# Fitting a helical minibinder to a DUF3768 domain

The surface covered by the binder is a patchwork of acidic loops, strand residues and exposed aromatic rings. It belongs to a DUF3768 domain-containing protein from Hyphomicrobiales, and the 84-residue minibinder meets it with its first and third helices.

Target sequence: MKHENTKVIKLNDAFRTSMVGGSYVLTSGIAALSPADLGAVMHKVRTFDAFTEDDDTEGEHECGSFEHNGVQIVWKIDYYDRQIEWHADPEDPETSRVLTIMLASEY

Starting binder: SREEMIRAALEVLKRTYERVAGEALEIAKEKGLSSEEIEEVMAEIQEVIKQIEEAGGDQKEKRKLIKKFKRLLYKLIRLKKKLQ

Predicted structure:
């Protein structure tokens, strides 16, 4: 096993909790939620701490899931170059992070 | 759709892989450095690509394999960076 990459974990946690330093994408199912439900879902993503090996297989805090009002929600972080054209190394300071929030049925 | 999202993700991964692998091999050759580690990761990536193709409509298995592809690709990117 690779040792845990605390640098990537810290970068991912900082990005997810602040929603700054990258962009986020809502799928149609998430975008259709009421403002109150969307706000609650966003709060749960920003405060998420229930990582599992099923979702976050490498332990780098790049994917998680939770239930909101009986609906399973999934979020994930992907890493790209500045132009969102190529995949990039999560440790590179020039990497752009994209957080996607979706219904489990959309994933 | 899920299928479209998976296809698009795989497209970007394959395109990135091809660019990075080609560049890493070229740099190693130009600098007279061993390409053994690069070739080992490339072989692992090729095996994952084959497994994704063999998974057919099993989307859960494809997502697992795509995560593995990403990890290997990041490893390859780092190997290329060390050569420079």
């Amino acid at each position: 096993m690779k040792h845990e990459n605390t640098k990537v974990i810290k970068l991912n946690d900082a990005f997810r909790t602040s929603m700054v330093g990258g962009s986020y994408v809502l799928t149609s199912g998430i975008a259709a939620l009421s403002p109150a439900d969307l706000g609650a879902v966003m709060h749960k993503v920003r405060t998420f701490d229930a990582f599992t090996e099923d979702d976050d297989t490498e332990g780098e805090h790049e994917c998680g899931s939770f239930e909101h009002n009986g609906v399973q929600i999934v979020w994930k972080i992907d890493y790209y170059d500045r132009q969102i054209e190529w995949h990039a190394d999560p440790e590179d300071p020039e990497t752009s992070r994209v957080l996607t929030i979706m219904l489990a049925s959309e994933y | 759709s899920r299928e479209e999202m998976i296809r698009a993700a795989l497209e970007v991964l394959k395109r990135t892989y091809e660019r990075v692998a080609g560049e890493a091999l070229e740099i190693a050759k130009e600098k007279g450095l061993s390409s053994e580690e690069i070739e080992e990761v490339m072989a692992e990536i090729q095996e994952v690509i084959k497994q994704i193709e063999e998974a057919g409509g099993d989307q859960k298995e494809k997502r697992k394999l795509i995560k593995k592809f990403k990890r290997l690709l990041y490893k390859l990117i780092r190997l290329k960076k060390k050569l420079q």

Helix 1 lies along target E85, W86 and H87 and reaches the terminal Y107. Helix 3 presents basic side chains to target D55, E58, D78, D89 and E91. All structures and binding effects here come from computation, not from measurement. Each mutant is made from the working design, the best so far, and compared with it. Swaps always name binder residues.

## Q51->K, I66->L and L83->I

Taken together, Q51->K, I66->L and L83->I appear to disfavor binding in the prediction. None of these positions, in helices 2 and 3, has a steady target contact beforehand, and the mutant cannot be placed reliably. The contacts do not explain the loss.

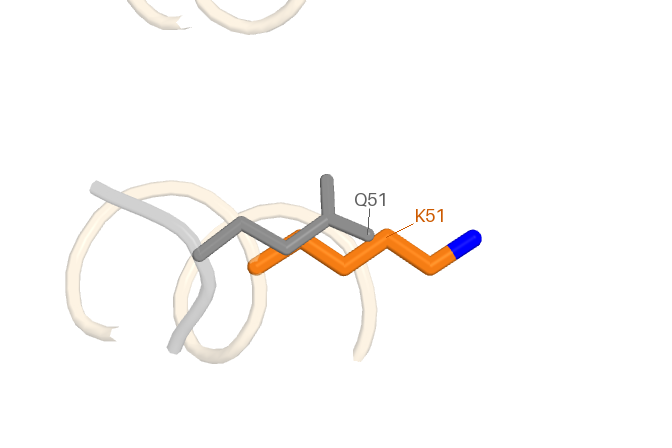
Q51->K, with no target residue near enough to draw; close-ups show the old side chain gray, the new one orange and target residues blue. Here and below, any dashes link polar atoms that lie close in one sampled model; the text follows the consensus of the predictions, so the two can differ.

## R19->K and R63->W

Scoring of R19->K with R63->W places the predicted binding above the working design. K19 keeps the contact with target W86. W63 gives up a hydrogen bond to the backbone of target Y107 but still rests against that residue, where a broad ring plausibly suits the tyrosine. Binder R71 switches its salt bridge from target E58 to E60, and binder L73 meets target H87. Both swaps are kept, their shares unresolved.

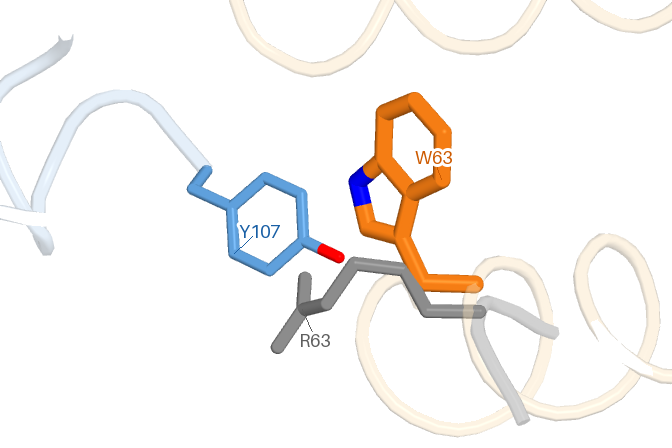
R63->W beside target Y107.

## V12->A and K81->Y

V12->A with K81->Y greatly weakens predicted binding. Alanine shortens a side chain that touches target H87, while tyrosine removes the charge pairing with target D89 and D92. Either loss could be why no dependable binding arrangement emerges.

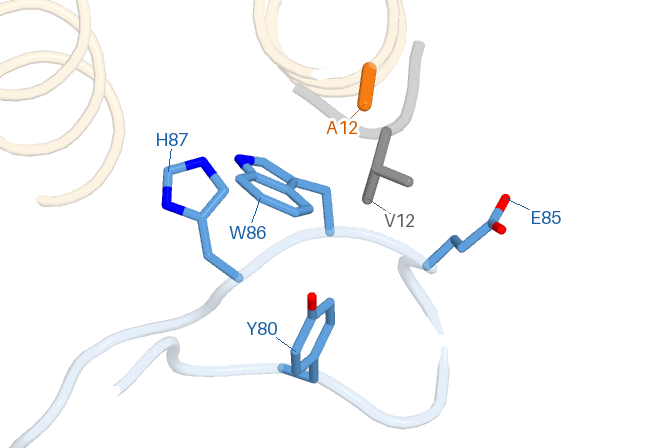
V12->A near target Y80, E85, W86 and H87.

## A9->Q and Y74->I

As a pair, A9->Q and Y74->I appear to favor binding strongly in the model. A9 only grazes target H87, whereas Q9 hydrogen-bonds to target Y80. I74 exchanges the tyrosine's contacts with target Y79, A88 and P90 for D89 and P90. Binder V12 gains target Y80 and W86, and binder K70 gains H87, suggesting closer seating of both helices. Both swaps enter the working design.

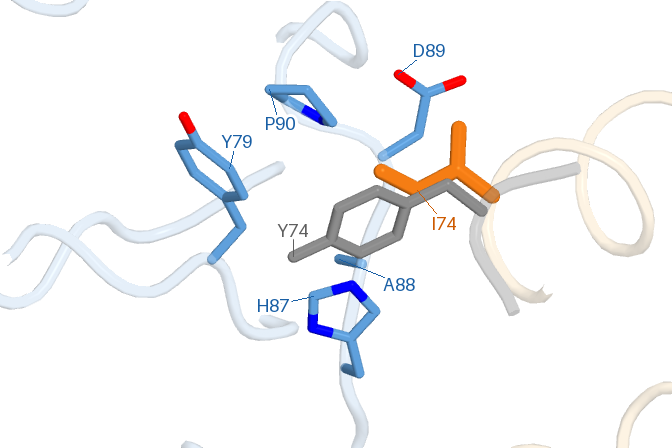
Y74->I among target Y79, H87, A88, D89 and P90.

## R2->K, Q9->E and I77->R

The computed ranking puts R2->K, Q9->E and I77->R far below the working design. K2 loses the hydrogen bond to the backbone of target S105 and the contact with E106. E9 trades its bond to target Y80 for a salt bridge with K76, but sits near the like-charged D78. R77 keeps target A88 and adds a bond to the H87 backbone. Repulsion and lost contacts may outweigh these gains.

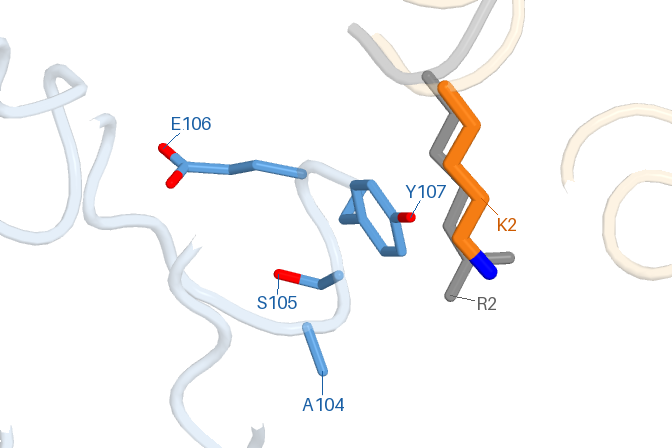
R2->K beside target A104, S105, E106 and Y107.

## T16->S and K67->Q

T16->S with K67->Q is predicted to weaken binding sharply. T16 nestles against target W86 and H87 and bonds to the H87 backbone; serine retains the hydroxyl but lacks the methyl. Glutamine removes the charge of K67, which bonds to the backbone of target D55. The mutant's placement is too uncertain to show which matters.

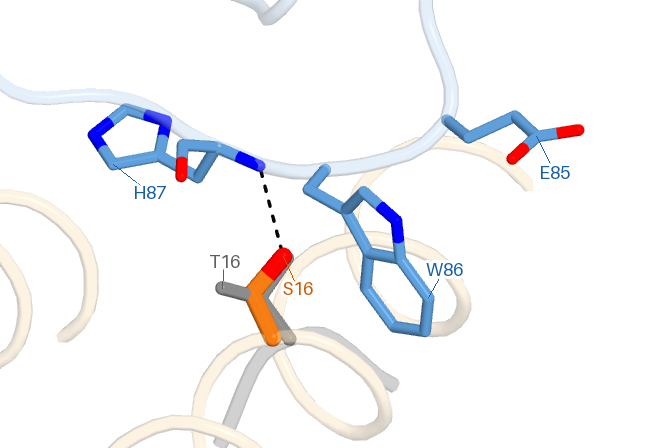
T16->S near target E85, W86 and H87.

## T16->V, W63->I and I74->L

Combined, T16->V, W63->I and I74->L appear to disfavor binding strongly, and the model finds no reliable fit. Valine lacks the hydroxyl for bonding to target H87, isoleucine removes the ring beside target Y107, and leucine reshapes the contact with target D89 and P90. Any of these could contribute.

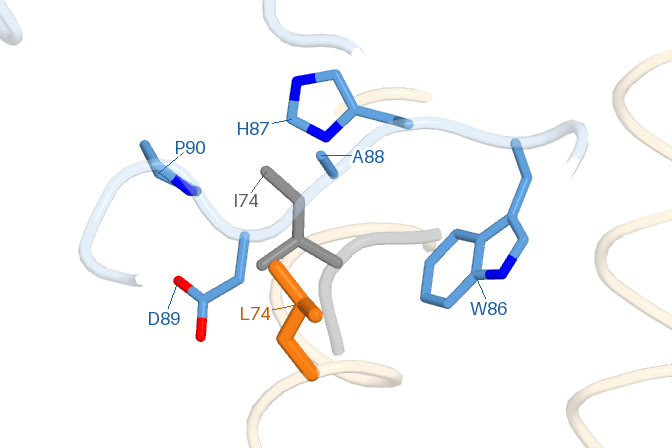
I74->L near target W86, H87, A88, D89 and P90.

## L13->T and K67->M

Predicted binding for L13->T with K67->M falls far below the working design. T13 stays against target H87 and adds a hydrogen bond. M67 cannot make lysine's bond to the backbone of target D55 and merely brushes K76 and Y107. Contacts with target M102, Y80 and D89 fade elsewhere. An uncharged side chain seems poorly suited to this acidic loop, though M67 is not tested alone.

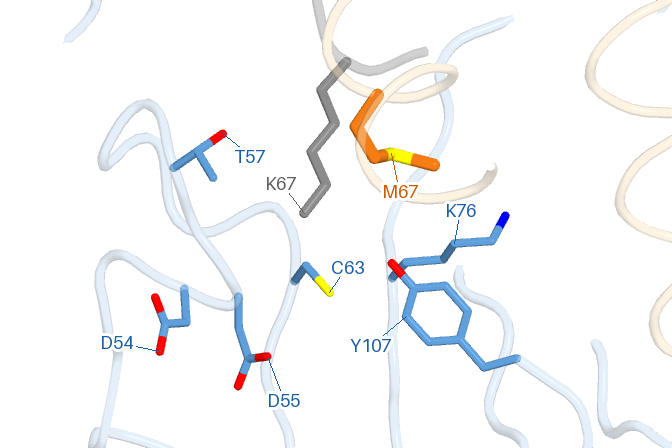
K67->M among target D54, D55, T57, K76 and Y107.

## I74->R

I74->R strengthens predicted binding to the target. Arginine gives up target D89 but keeps P90 and forms a salt bridge with E60. Its long stem can apparently cover the proline while its charged tip reaches the acid. Although binder I77 loses target A88, R74 is carried forward.

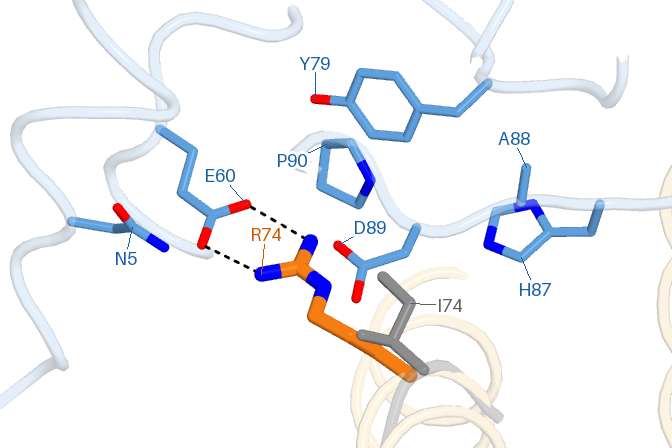
I74->R among target E60, Y79, D89 and P90.

## V12->I

Taken on its own, V12->I appears to be roughly binding-neutral in the model. Isoleucine keeps target Y80 and H87 and adds W86, while binder K60 pairs with target D54. The site seems to accommodate the extra carbon without rewarding it, and valine stays.

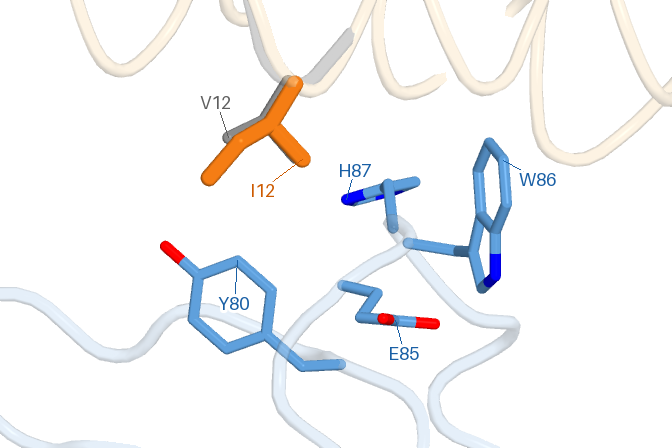
V12->I beside target Y80, E85, W86 and H87.

## K19->Q and R78->K

Scoring of K19->Q with R78->K puts the modelled binding far below the working design. Q19 still touches target W86, though without a positive charge. R78 bridges target D89 and E91, but K78 holds only E91, leaving D89 to binder K81. Arginine's broad tip may span the acids better, although the swap at 19 could also be costly.

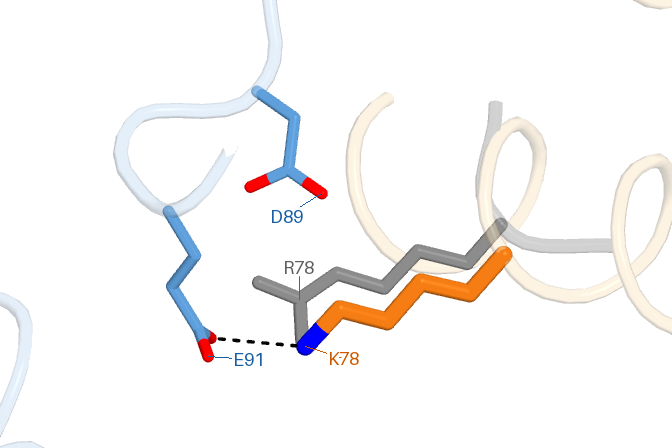
R78->K facing target D89 and E91.

## Q9->A, R15->K and K67->R

Together, Q9->A, R15->K and K67->R are predicted to strengthen binding. A9 forfeits glutamine's hydrogen bond, by now to target K76. K15 preserves the contact with target W86 and the bond to the E85 backbone, and lies closer against E85. R67 retains the bond to the target D55 backbone, adds bonds to T57 and Y107, and touches E62.

Elsewhere, binder M5 gains target Y107, binder K64 gains T57 and binder K70 pairs with E62, while binder R2 loses its bond to S105. The network around R67 is a plausible source of the gain, but it is not isolated. All three swaps are kept.

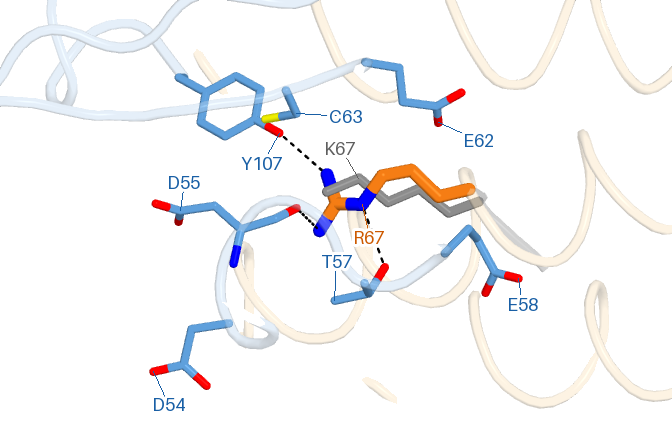
K67->R among target D55, T57, E62 and Y107.

## R71->V and R78->L

Jointly, R71->V and R78->L appear to disfavor binding in the prediction. V71 still touches target E58 but loses the salt bridges to E58 and E60. L78 only skims target D89, where arginine pairs with D89 and E91. Binder R74 and K81 take up E91 and D89, evidently without full compensation.

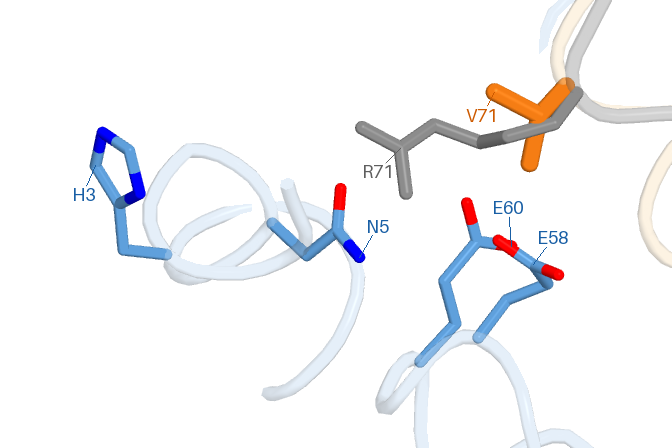
R71->V near target H3, N5, E58 and E60.

## M5->V and R78->F

The calculation ranks M5->V with R78->F far below the working design. Methionine reaches target M102 and Y107, whereas the shorter valine scarcely meets E106. F78 loses the salt bridges to target D89 and E91 and finds no steady partner. Binder K70 and W63 also shed contacts, suggesting a wider loosening.

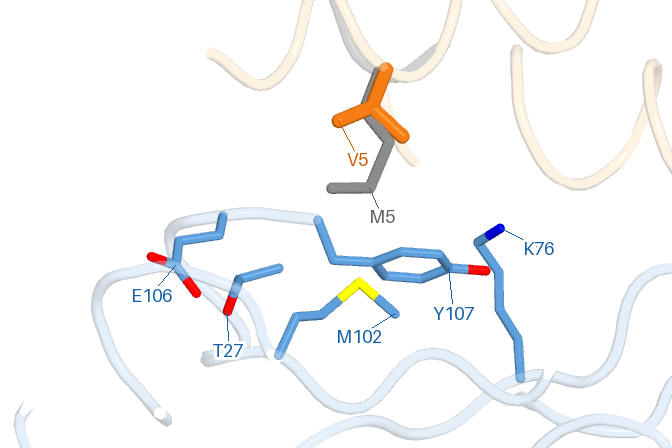
M5->V near target K76, M102, E106 and Y107.

## T16->H and K64->H

T16->H with K64->H greatly weakens computed binding. H16 leans on target W86 in place of threonine's contact and backbone bond with H87. H64 keeps target T57 and adds a bond to the D54 backbone. Binder M5 loses target M102 and Y107, and binder V12 loses Y80, so the bulkier ring at 16 may displace helix 1.

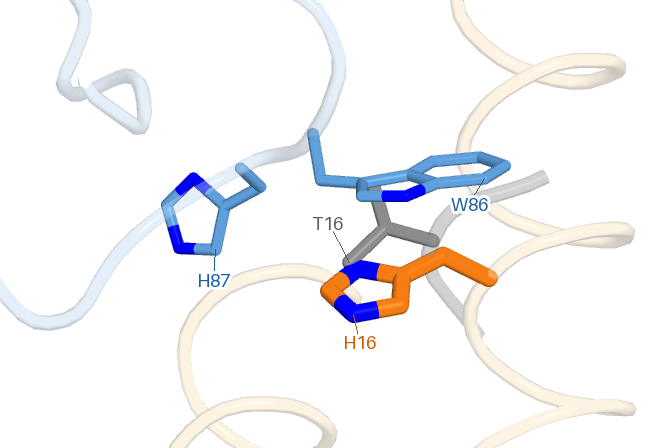
T16->H beside target W86 and H87.

## L13->A, K60->I and W63->R

As a group, L13->A, K60->I and W63->R appear strongly unfavorable for predicted binding. Alanine trims the side chain against target H87, isoleucine replaces a lysine only marginally touching target D54, and arginine removes the ring against target K76 and Y107. Lost packing is a likely cause, but no trustworthy placement is found.

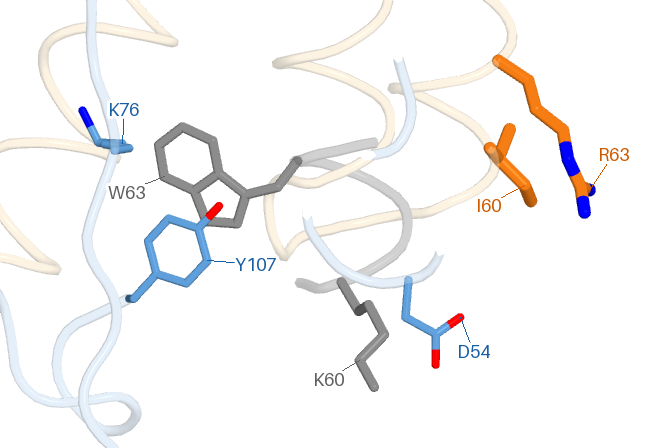
W63->R and K60->I, laid onto the earlier design's pose, near target D54, K76 and Y107.

## W63->F

Scoring of W63->F alone places its predicted binding far below the working design. Phenylalanine keeps target Y107 but loses K76. Nearby, binder K64 loses target T57, binder R67 its bond to D55, and binder K70 its bridge to E62. Aromatic character is apparently not enough: the larger indole seems to support this whole stretch of helix 3.

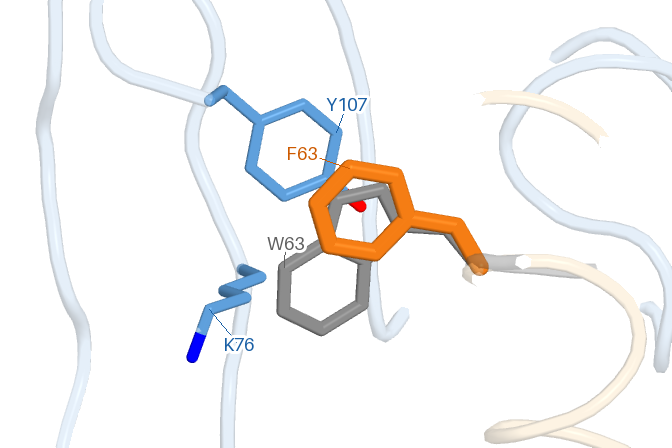
W63->F beside target K76 and Y107.

## M5->Y, K15->R and R74->V

M5->Y, K15->R and R74->V together weaken modelled binding severely. Y5 keeps target M102 and Y107 and adds a hydrogen bond to K76. R15 retains target W86 and the E85 backbone bond. V74 touches target D89 and P90 but forfeits the E60 salt bridge, and binder K64 and K70 lose contacts too. The cost may lie mainly in helix 3.

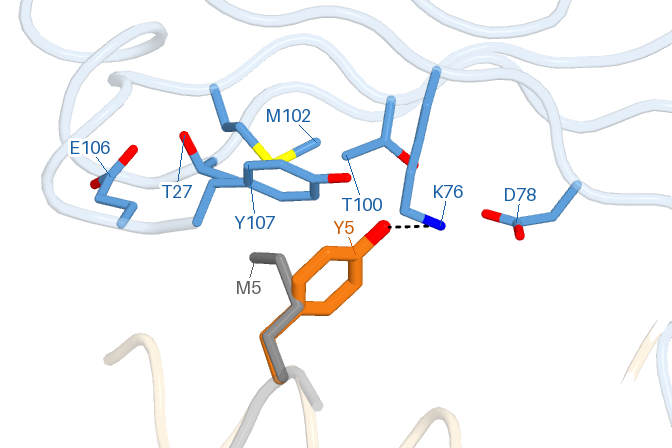
M5->Y among target K76, D78, M102 and Y107.

## R2->M, R71->Y and R74->F

Taken together, R2->M, R71->Y and R74->F appear to disfavor binding heavily, with no reliable complex predicted. They remove the arginine bonded to the backbone of target Y107 and those paired with target E58 and E60. Neutral replacements probably leave these polar groups poorly matched.

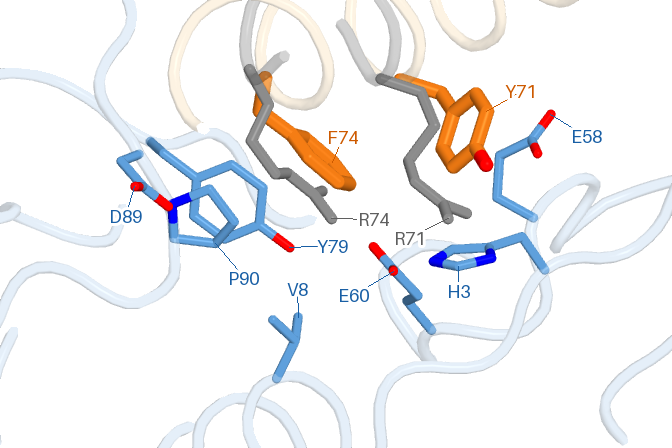
R74->F and R71->Y near target E58, E60, Y79, D89 and P90.

## What the target asks of a binder

The best design overall is the mutant made by Q9->A, R15->K and K67->R. It differs from the start by R15->K, R19->K, R63->W, K67->R and Y74->R, and is predicted to bind far better, with a confidently modelled interface.

Final binder: SREEMIRAALEVLKKTYEKVAGEALEIAKEKGLSSEEIEEVMAEIQEVIKQIEEAGGDQKEKWKLIRKFKRLLRKLIRLKKKLQ

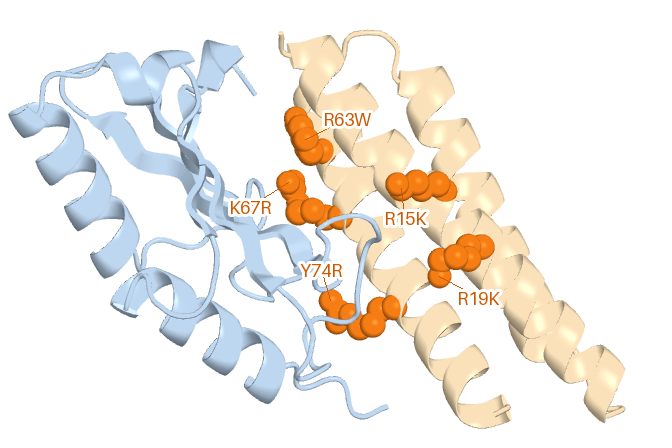
The final complex, with the target pale blue, the binder pale orange and side chains that differ from the start as orange spheres.

Along helix 3, the predictions favor long, positive side chains. Binder R67 engages target D55, T57 and Y107; K70 pairs with E62 and D78; R71 with E58 and E60; R74 with E60; and R78 with D89 and E91. Tryptophan is favored at binder position 63, against target K76 and Y107, while binder L73 and I77 cover target H87 and A88.

Along helix 1, the predictions favor a close fit around the target's aromatic residues: valine or isoleucine at 12, leucine at 13 and threonine at 16, all meeting target H87, with K15 and K19 against W86. Binder R2 and M5 hold the region around target Y107.

The predictions argue against shrinking W63, replacing T16, removing positive charge from the target-facing side of helix 3, or placing an acid near target D78. Only the preference for arginine over isoleucine at 74, for tryptophan over phenylalanine at 63, and the tolerance at 12 rest on single swaps; the rest is inferred from contacts and combined swaps.